# A minibinder at the strand edge of an Erythrobacteraceae thioesterase

The starting design was a 63-residue minibinder that laid its first β-strand alongside a strand of the target, a thioesterase from Erythrobacteraceae. All structures and binding effects described here were computed, not measured.

Target sequence: MSELLAFGVVQPWDCDVMGHFTVRRYAAVFDDASYQLLWAMTGEPPVAPDGGLGWADVKQVYEYHAEMRAGDLYEITGRPVRLGTSSVTVEYRMQRRGSGDLVASMTSSLVRFDLAARRASPIEGEMRARIEAMLDHSAA

Starting design: SIIEVEDYFLLNGDRITVEISDEREGDRLRAVIIYETADDAVEVFDGFATRAELEAMVDELLS

A model of the two together, with the target as the first chain:
């Protein structure tokens, strides 16, 4: 099941000379949404308050399917799509409000990371169960 | 226009960005590859390539 993570409006100052929402602004709004999904998946704030365990980015892939212009409204949803021993892959979808058209997507691969040891750490316990539940609801 | 952006994050804090546009020459796509450090960003490729060629360039940069 995808979660609603954000909704907003394309601002004129976030558009290029052709009047289109820029690649950097897409990245910024997806990044904001990622904090919301991380909280939902892990049950903890994106910033590790005790230190020790966090998340390392590995890869992000953005796909752009349609242009957005000033005044266009959008919604961002997201969900995990794959769970490994220490890794999770998540998908974000940006849809134009009204038409529902998919205008952009972002797929992100993350690794659970022990900051002190500087190595991957397993995703276990309640956190793993939360992600598995989100994956099961999304599977068809 | 740009249709895809791929970001690879290296453990040393460096970043590789691949920007792919909808311009084509046969099976080759217009792409730019940027290698970025904390202080600098360098275009290491700007031209037309297949996805396989782009993947190979990224693999070389990651190695």
């Amino acid at each position: 099941m995808s979660e609603l993570l954000a909704f907003g409006v394309v601002q004129p100052w976030d558009c290029d000379v052709m009047g289109h929402f820029t690649v950097r602004r897409y990245a910024a709004v997806f990044d904001d949404a990622s904090y919301q999904l991380l909280w939902a998946m892990t049950g903890e704030p994106p910033v590790a308050p005790d230190g020790g365990l966090g998340w390392a980015d590995v890869k992000q892939v953005y796909e752009y399917h349609a242009e957005m212009r000033a005044g266009d409204l959008y919604e961002i949803t997201g969900r995990p799509v794959r769970l490994g021993t220490s890794s999770v892959t998540v998908e974000y979808r940006m849809q134009r409000r009204g038409s529902g058209d998919l205008v952009a997507s972002m797929t992100s691969s993350l690794v659970r990371f022990d900051l002190a040891a500087r190595r991957a750490s397993p995703i276990e316990g309640e956190m793993r169960a939360r992600i598995e539940a989100m994956l099961d609801h999304s599977a068809a | 226009s740009i249709i895809e952006v791929e970001d690879y994050f290296l453990l040393n804090g460096d970043r590789i960005t691949v920007e792919i546009s909808d311009e084509r020459e046969g099976d080759r796509l217009r792409a730019v590859i940027i290698y970025e450090t904390a202080d600098d960003a360098v275009e290491v490729f700007d031209g037309f390539a297949t996805r396989a060629e782009l993947e190979a360039m990224v693999d070389e940069l990651l190695s």

Backbone hydrogen bonds joined binder I3, V5, D7 and F9 to target Y64, Y62, Q60 and V58, respectively. Among the binder's side chains, I2 touched target Y64, V5 lay against target Y62 and Y64, E4 and E6 both met target V61, Y8 rested on target K59, and F9 covered target D57, V58 and Q60. Each variant was made from, and compared with, the baseline, meaning the best design up to that point.

## I2M/E4D

With I2M/E4D, computed binding went down sharply. Binder residue 2 traded target Y64 for H65, although binder I3 gained contact with Y64. The shorter D4 lost target V61 and brought its negative charge near target E63, a plausible source of repulsion.

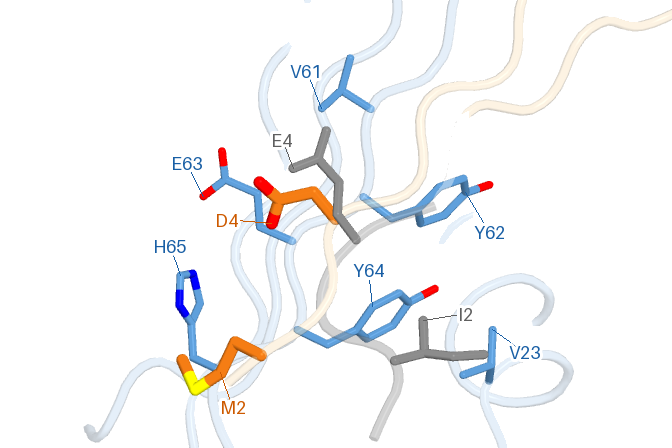
E4D and I2M near target V61, E63, Y64 and H65, with old side chains gray, new ones orange and target residues blue. In every panel, a dashed line is a polar contact in that particular model; the discussion ignores those that don't recur across predictions.

## E4N

E4N underperformed the baseline in silico. The asparagine gave up contact with target V61 and hydrogen-bonded to the backbone of target Y62, while binder L11 gained a backbone hydrogen bond to target R118. The new bonds apparently could not compensate for a side chain too short to cover the valine.

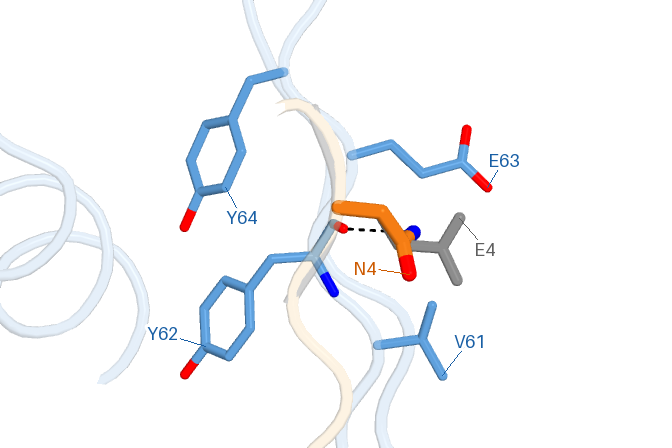
E4N beside target V61, Y62 and E63.

## S1R/V5Y

The modelled interface deteriorated with S1R/V5Y. Binder R1 formed a salt bridge with target E67, which serine had only grazed. Y5 kept its backbone bond and contact with target Y62 but lost target Y64. Tyrosine may have been too bulky here, though the mutations were not tested separately.

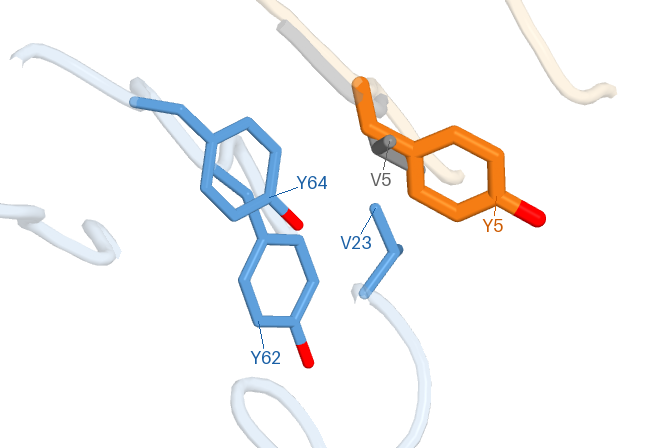
V5Y with target V23, Y62 and Y64.

## E6M/F9R

E6M/F9R was expected to reduce affinity. Methionine met target V61 as glutamate had. R9 retained the backbone bond to target V58, but its side chain touched only target D57, giving up V58 and Q60. Losing the broad aromatic surface was the likelier cause.

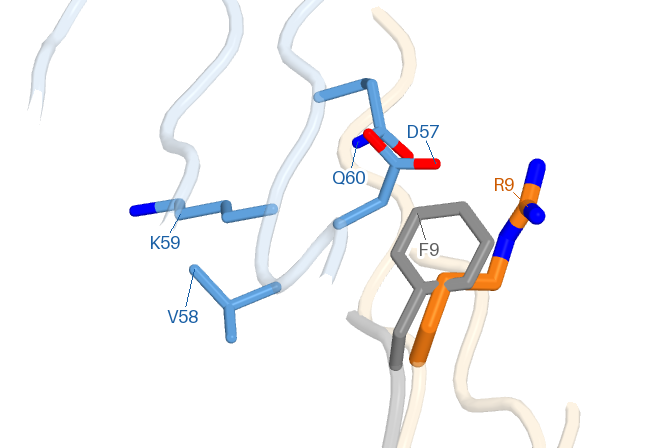
F9R beside target D57, V58 and Q60.

## V5L

V5L left computed binding essentially unchanged, and valine stayed. Leucine kept the backbone bond and contact with target Y62 but lost target Y64, while binder L11 gained the bond to target R118. The site seemed to accept either medium-sized aliphatic residue.

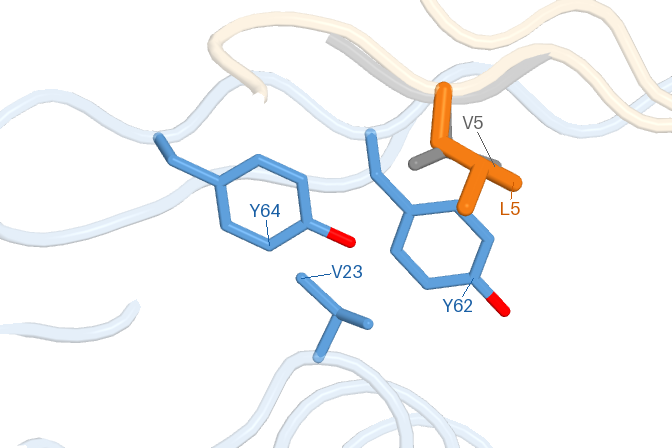
V5L with target V23, Y62 and Y64.

## I3L/F9V

I3L/F9V underperformed badly in silico, and no reliable binding arrangement was predicted. Binder I3 had hydrogen-bonded to target Y64, and F9 had covered target D57, V58 and Q60. Changing both ends of the paired strand may have loosened it, but there were no new contacts to examine.

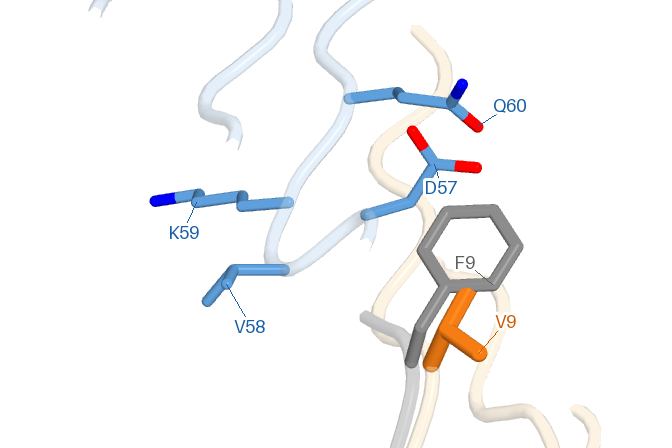
F9V with target D57, V58, K59 and Q60.

## V5S/E6N

For V5S/E6N, the modelled interface deteriorated severely, leaving the binder's position uncertain. The original residues had touched target Y62, Y64 and V61. Serine and asparagine offer little nonpolar surface, and asparagine favors strands poorly, either of which could have undermined the pairing.

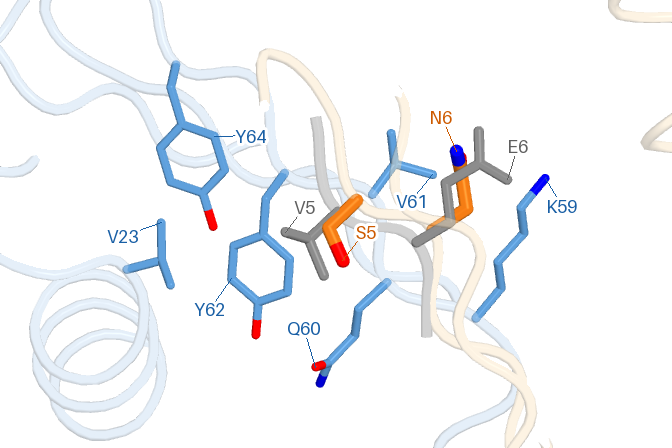
V5S and E6N near target V61, Y62 and Y64.

## E4D/L11I

Computed binding went down steeply with E4D/L11I, and the binder could not be placed with confidence. E4 had rested on target V61, whereas L11 had only brushed target R118. Aspartate's shorter reach was again suspect, although a contribution from the loop mutation could not be excluded.

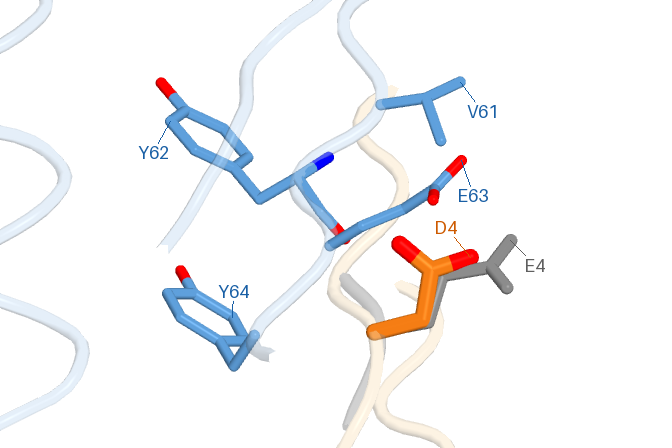
E4D, laid onto the earlier design's pose, beside target V61, Y62 and E63.

## E4Q/D7G

E4Q/D7G performed about as well as the baseline in silico and was not retained. Glutamine preserved the contact with target V61, and glycine preserved the backbone bond to target Q60. Both mutations removed a negative charge; any benefit may have been offset by glycine's flexibility.

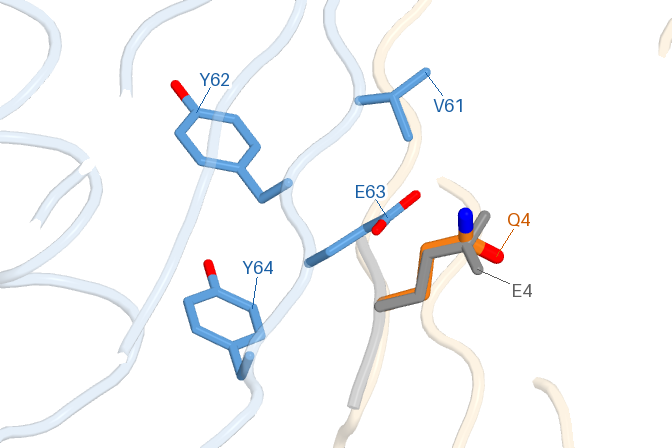
E4Q with target V61, Y62 and E63.

## V5A

On its own, V5A was expected to reduce affinity. Alanine still bonded to and touched target Y62, but lost target Y64. Since leucine had lost Y64 without penalty, alanine's smaller nonpolar surface was a more convincing explanation.

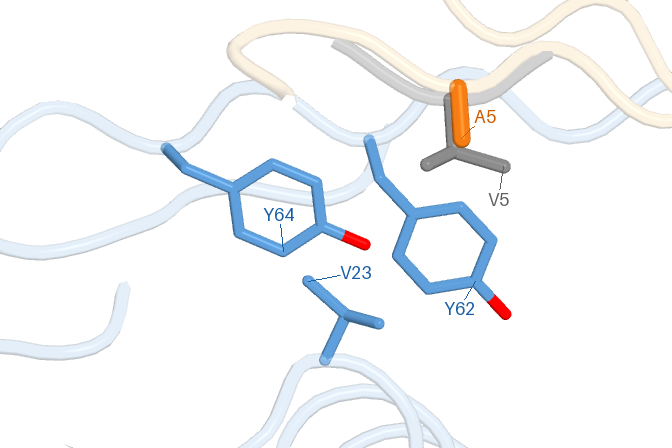
V5A with target V23, Y62 and Y64.

## E4Q/V42T

The modelled interface improved with E4Q/V42T, which became the baseline. Q4 kept target V61, and binder L11 gained the backbone bond to target R118. Residue 42, on the binder's fourth strand, made no lasting target contact before or after. Removing a negative charge near target E63 without shortening the side chain may have helped, but neither mutation was isolated.

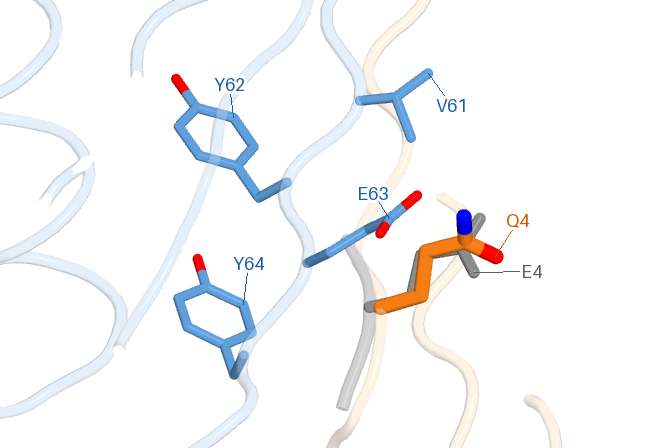
E4Q next to target V61 and E63.

## I2E/Q4L

I2E/Q4L was expected to reduce affinity greatly. Binder L4 touched target V61 and E63, while E2 exchanged target Y64 for H65 and placed an acid close to E63. Binder R51 also came near the like-charged target K59. These two repulsions could have contributed, so leucine's own effect remained unclear.

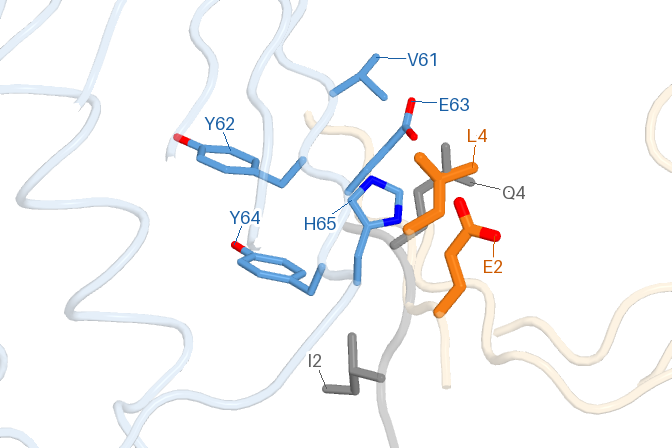
Q4L and I2E near target V61, E63, Y64 and H65.

## Q4R/E55D

Q4R/E55D outperformed the baseline in silico and replaced it. Arginine kept the contact with target V61 and added a salt bridge to target E63. Residue 55, in the binder's helix, had no persistent target contact in either form. The gain came despite binder I2 losing target Y64 and L11 losing its bond to target R118. The salt bridge was the most plausible reason, though E55D may have contributed.

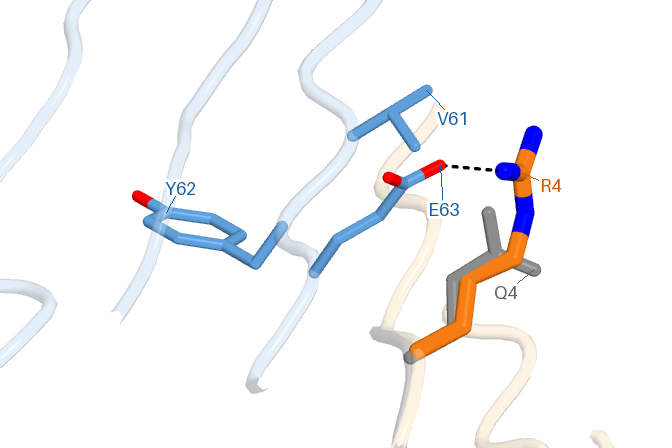
Q4R with target V61, Y62 and E63.

## E6F/D7E

Computed binding went down heavily with E6F/D7E. Binder F6 touched target K59 as well as V61, E7 kept the backbone bond to target Q60, and R4 made additional contact with target E63. These contacts did not explain the decline, although removing E6 did take away an acid near the positive K59.

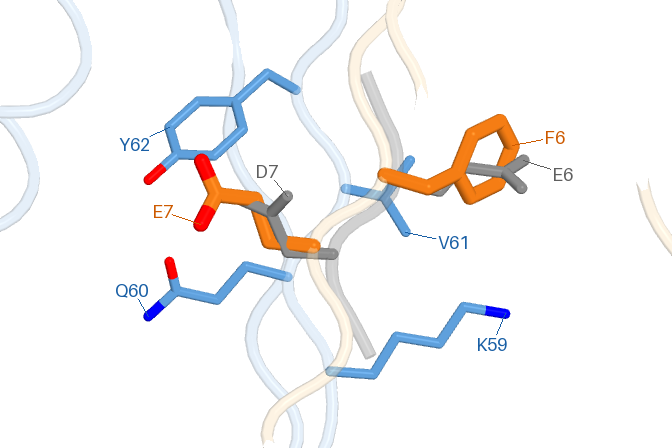
D7E and E6F along target K59, Q60, V61 and Y62.

## R4M/F9V

R4M/F9V underperformed in silico by a wide margin. Methionine touched target V61 and E63 but could not form the salt bridge. Binder F9 had by then spanned target D57, V58, K59 and Q60; valine kept only the D57 contact and the backbone bond to V58. Both losses probably mattered.

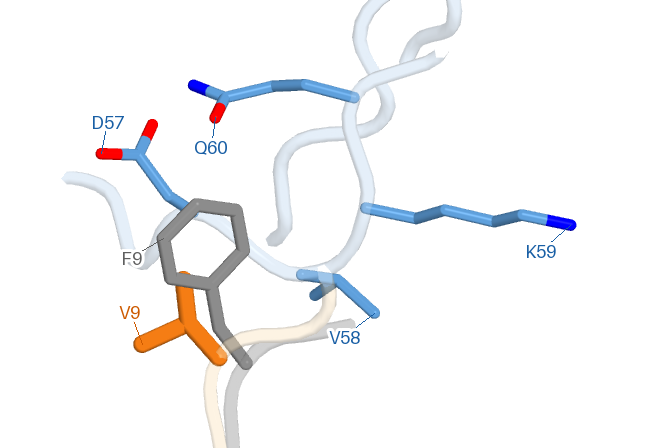
F9V against target D57, V58, K59 and Q60.

## D7I

With D7I alone, computed binding went up, and the mutation was carried forward. The backbone bond to target Q60 persisted, and no new contact accounted for the gain. Isoleucine is β-branched and favors strands far more than aspartate, so it may have steadied the paired backbone. Removing the charge may also have helped.

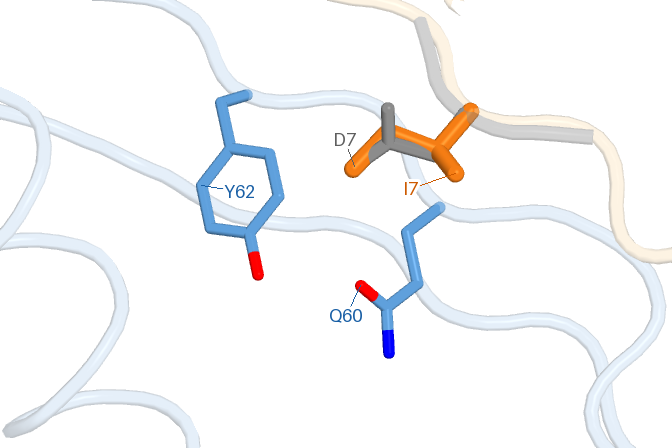
D7I with target Q60 and Y62.

## R4F/I7D

The modelled interface deteriorated drastically with R4F/I7D. Binder F4 touched target E63 but lost both the salt bridge and target V61. D7 kept the backbone bond to target Q60 while undoing the preceding gain, so phenylalanine was unlikely to be solely responsible.

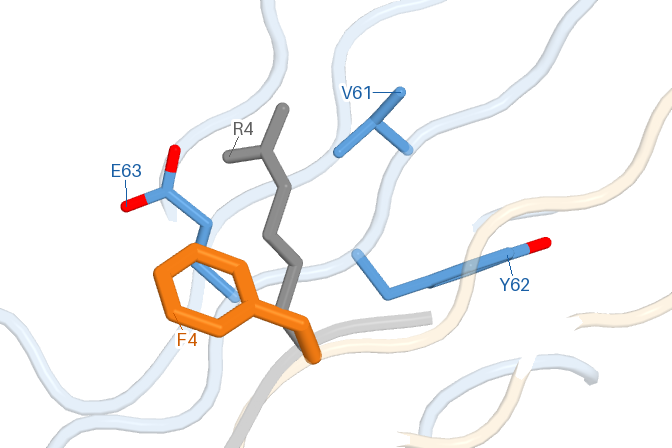
R4F with target V61, Y62 and E63.

## E6F/L11F

E6F/L11F was expected to reduce affinity. Binder F6 met target V61 as glutamate had. In the baseline, L11 lay against target F113 and had regained its backbone bond to target R118; F11 scarcely reached either. The ring may have fitted this loop site poorly, although E6F had also been part of an earlier decline.

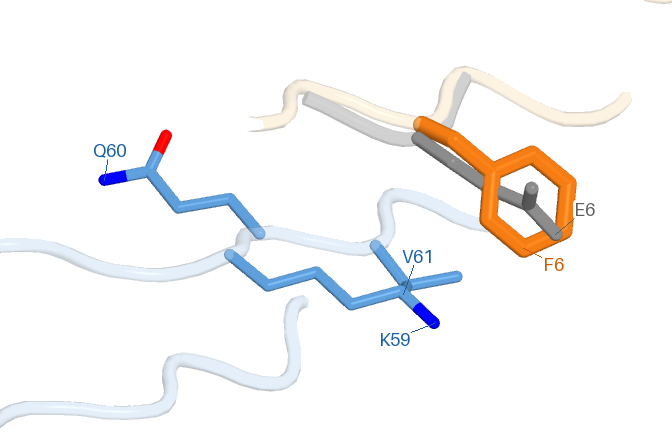
E6F with target K59, Q60 and V61.

## The resulting design

The best design was the baseline established by D7I, which carried E4R/D7I/V42T/E55D relative to the start. It far outperformed the starting design in silico, and its interface was predicted with confidence.

Final design: SIIRVEIYFLLNGDRITVEISDEREGDRLRAVIIYETADDATEVFDGFATRAELDAMVDELLS

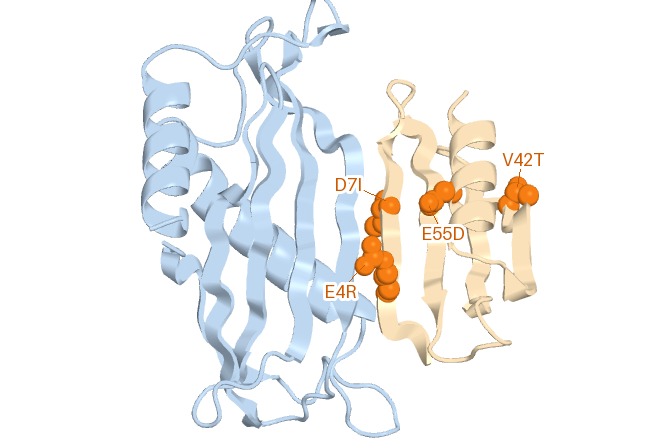
The whole final complex, with the target pale blue, the binder pale orange and side chains that differ from the start as orange spheres.

## What the target asked of a binder

The predictions favored a strand whose positions 3, 5, 7 and 9 paired with the backbone of target Y64, Y62, Q60 and V58. Binder position 4 did best with arginine, long enough to cover target V61 and charged to complement E63. Position 5 suited valine or leucine against target Y62, and position 7 preferred isoleucine to aspartate.

The best design also kept F9 across target D57 to Q60, E6 on target V61, and L11 against target F113 with a backbone bond to R118. Every replacement at these three binder positions accompanied a predicted decline, though always alongside a second mutation. Binder Y8, on target K59, was never varied.

The predictions disfavored acids near target E63, short side chains at binder position 4, very small ones at position 5, and loss of the ring at position 9. Extra contacts or an intact set of backbone bonds did not by themselves ensure better computed binding.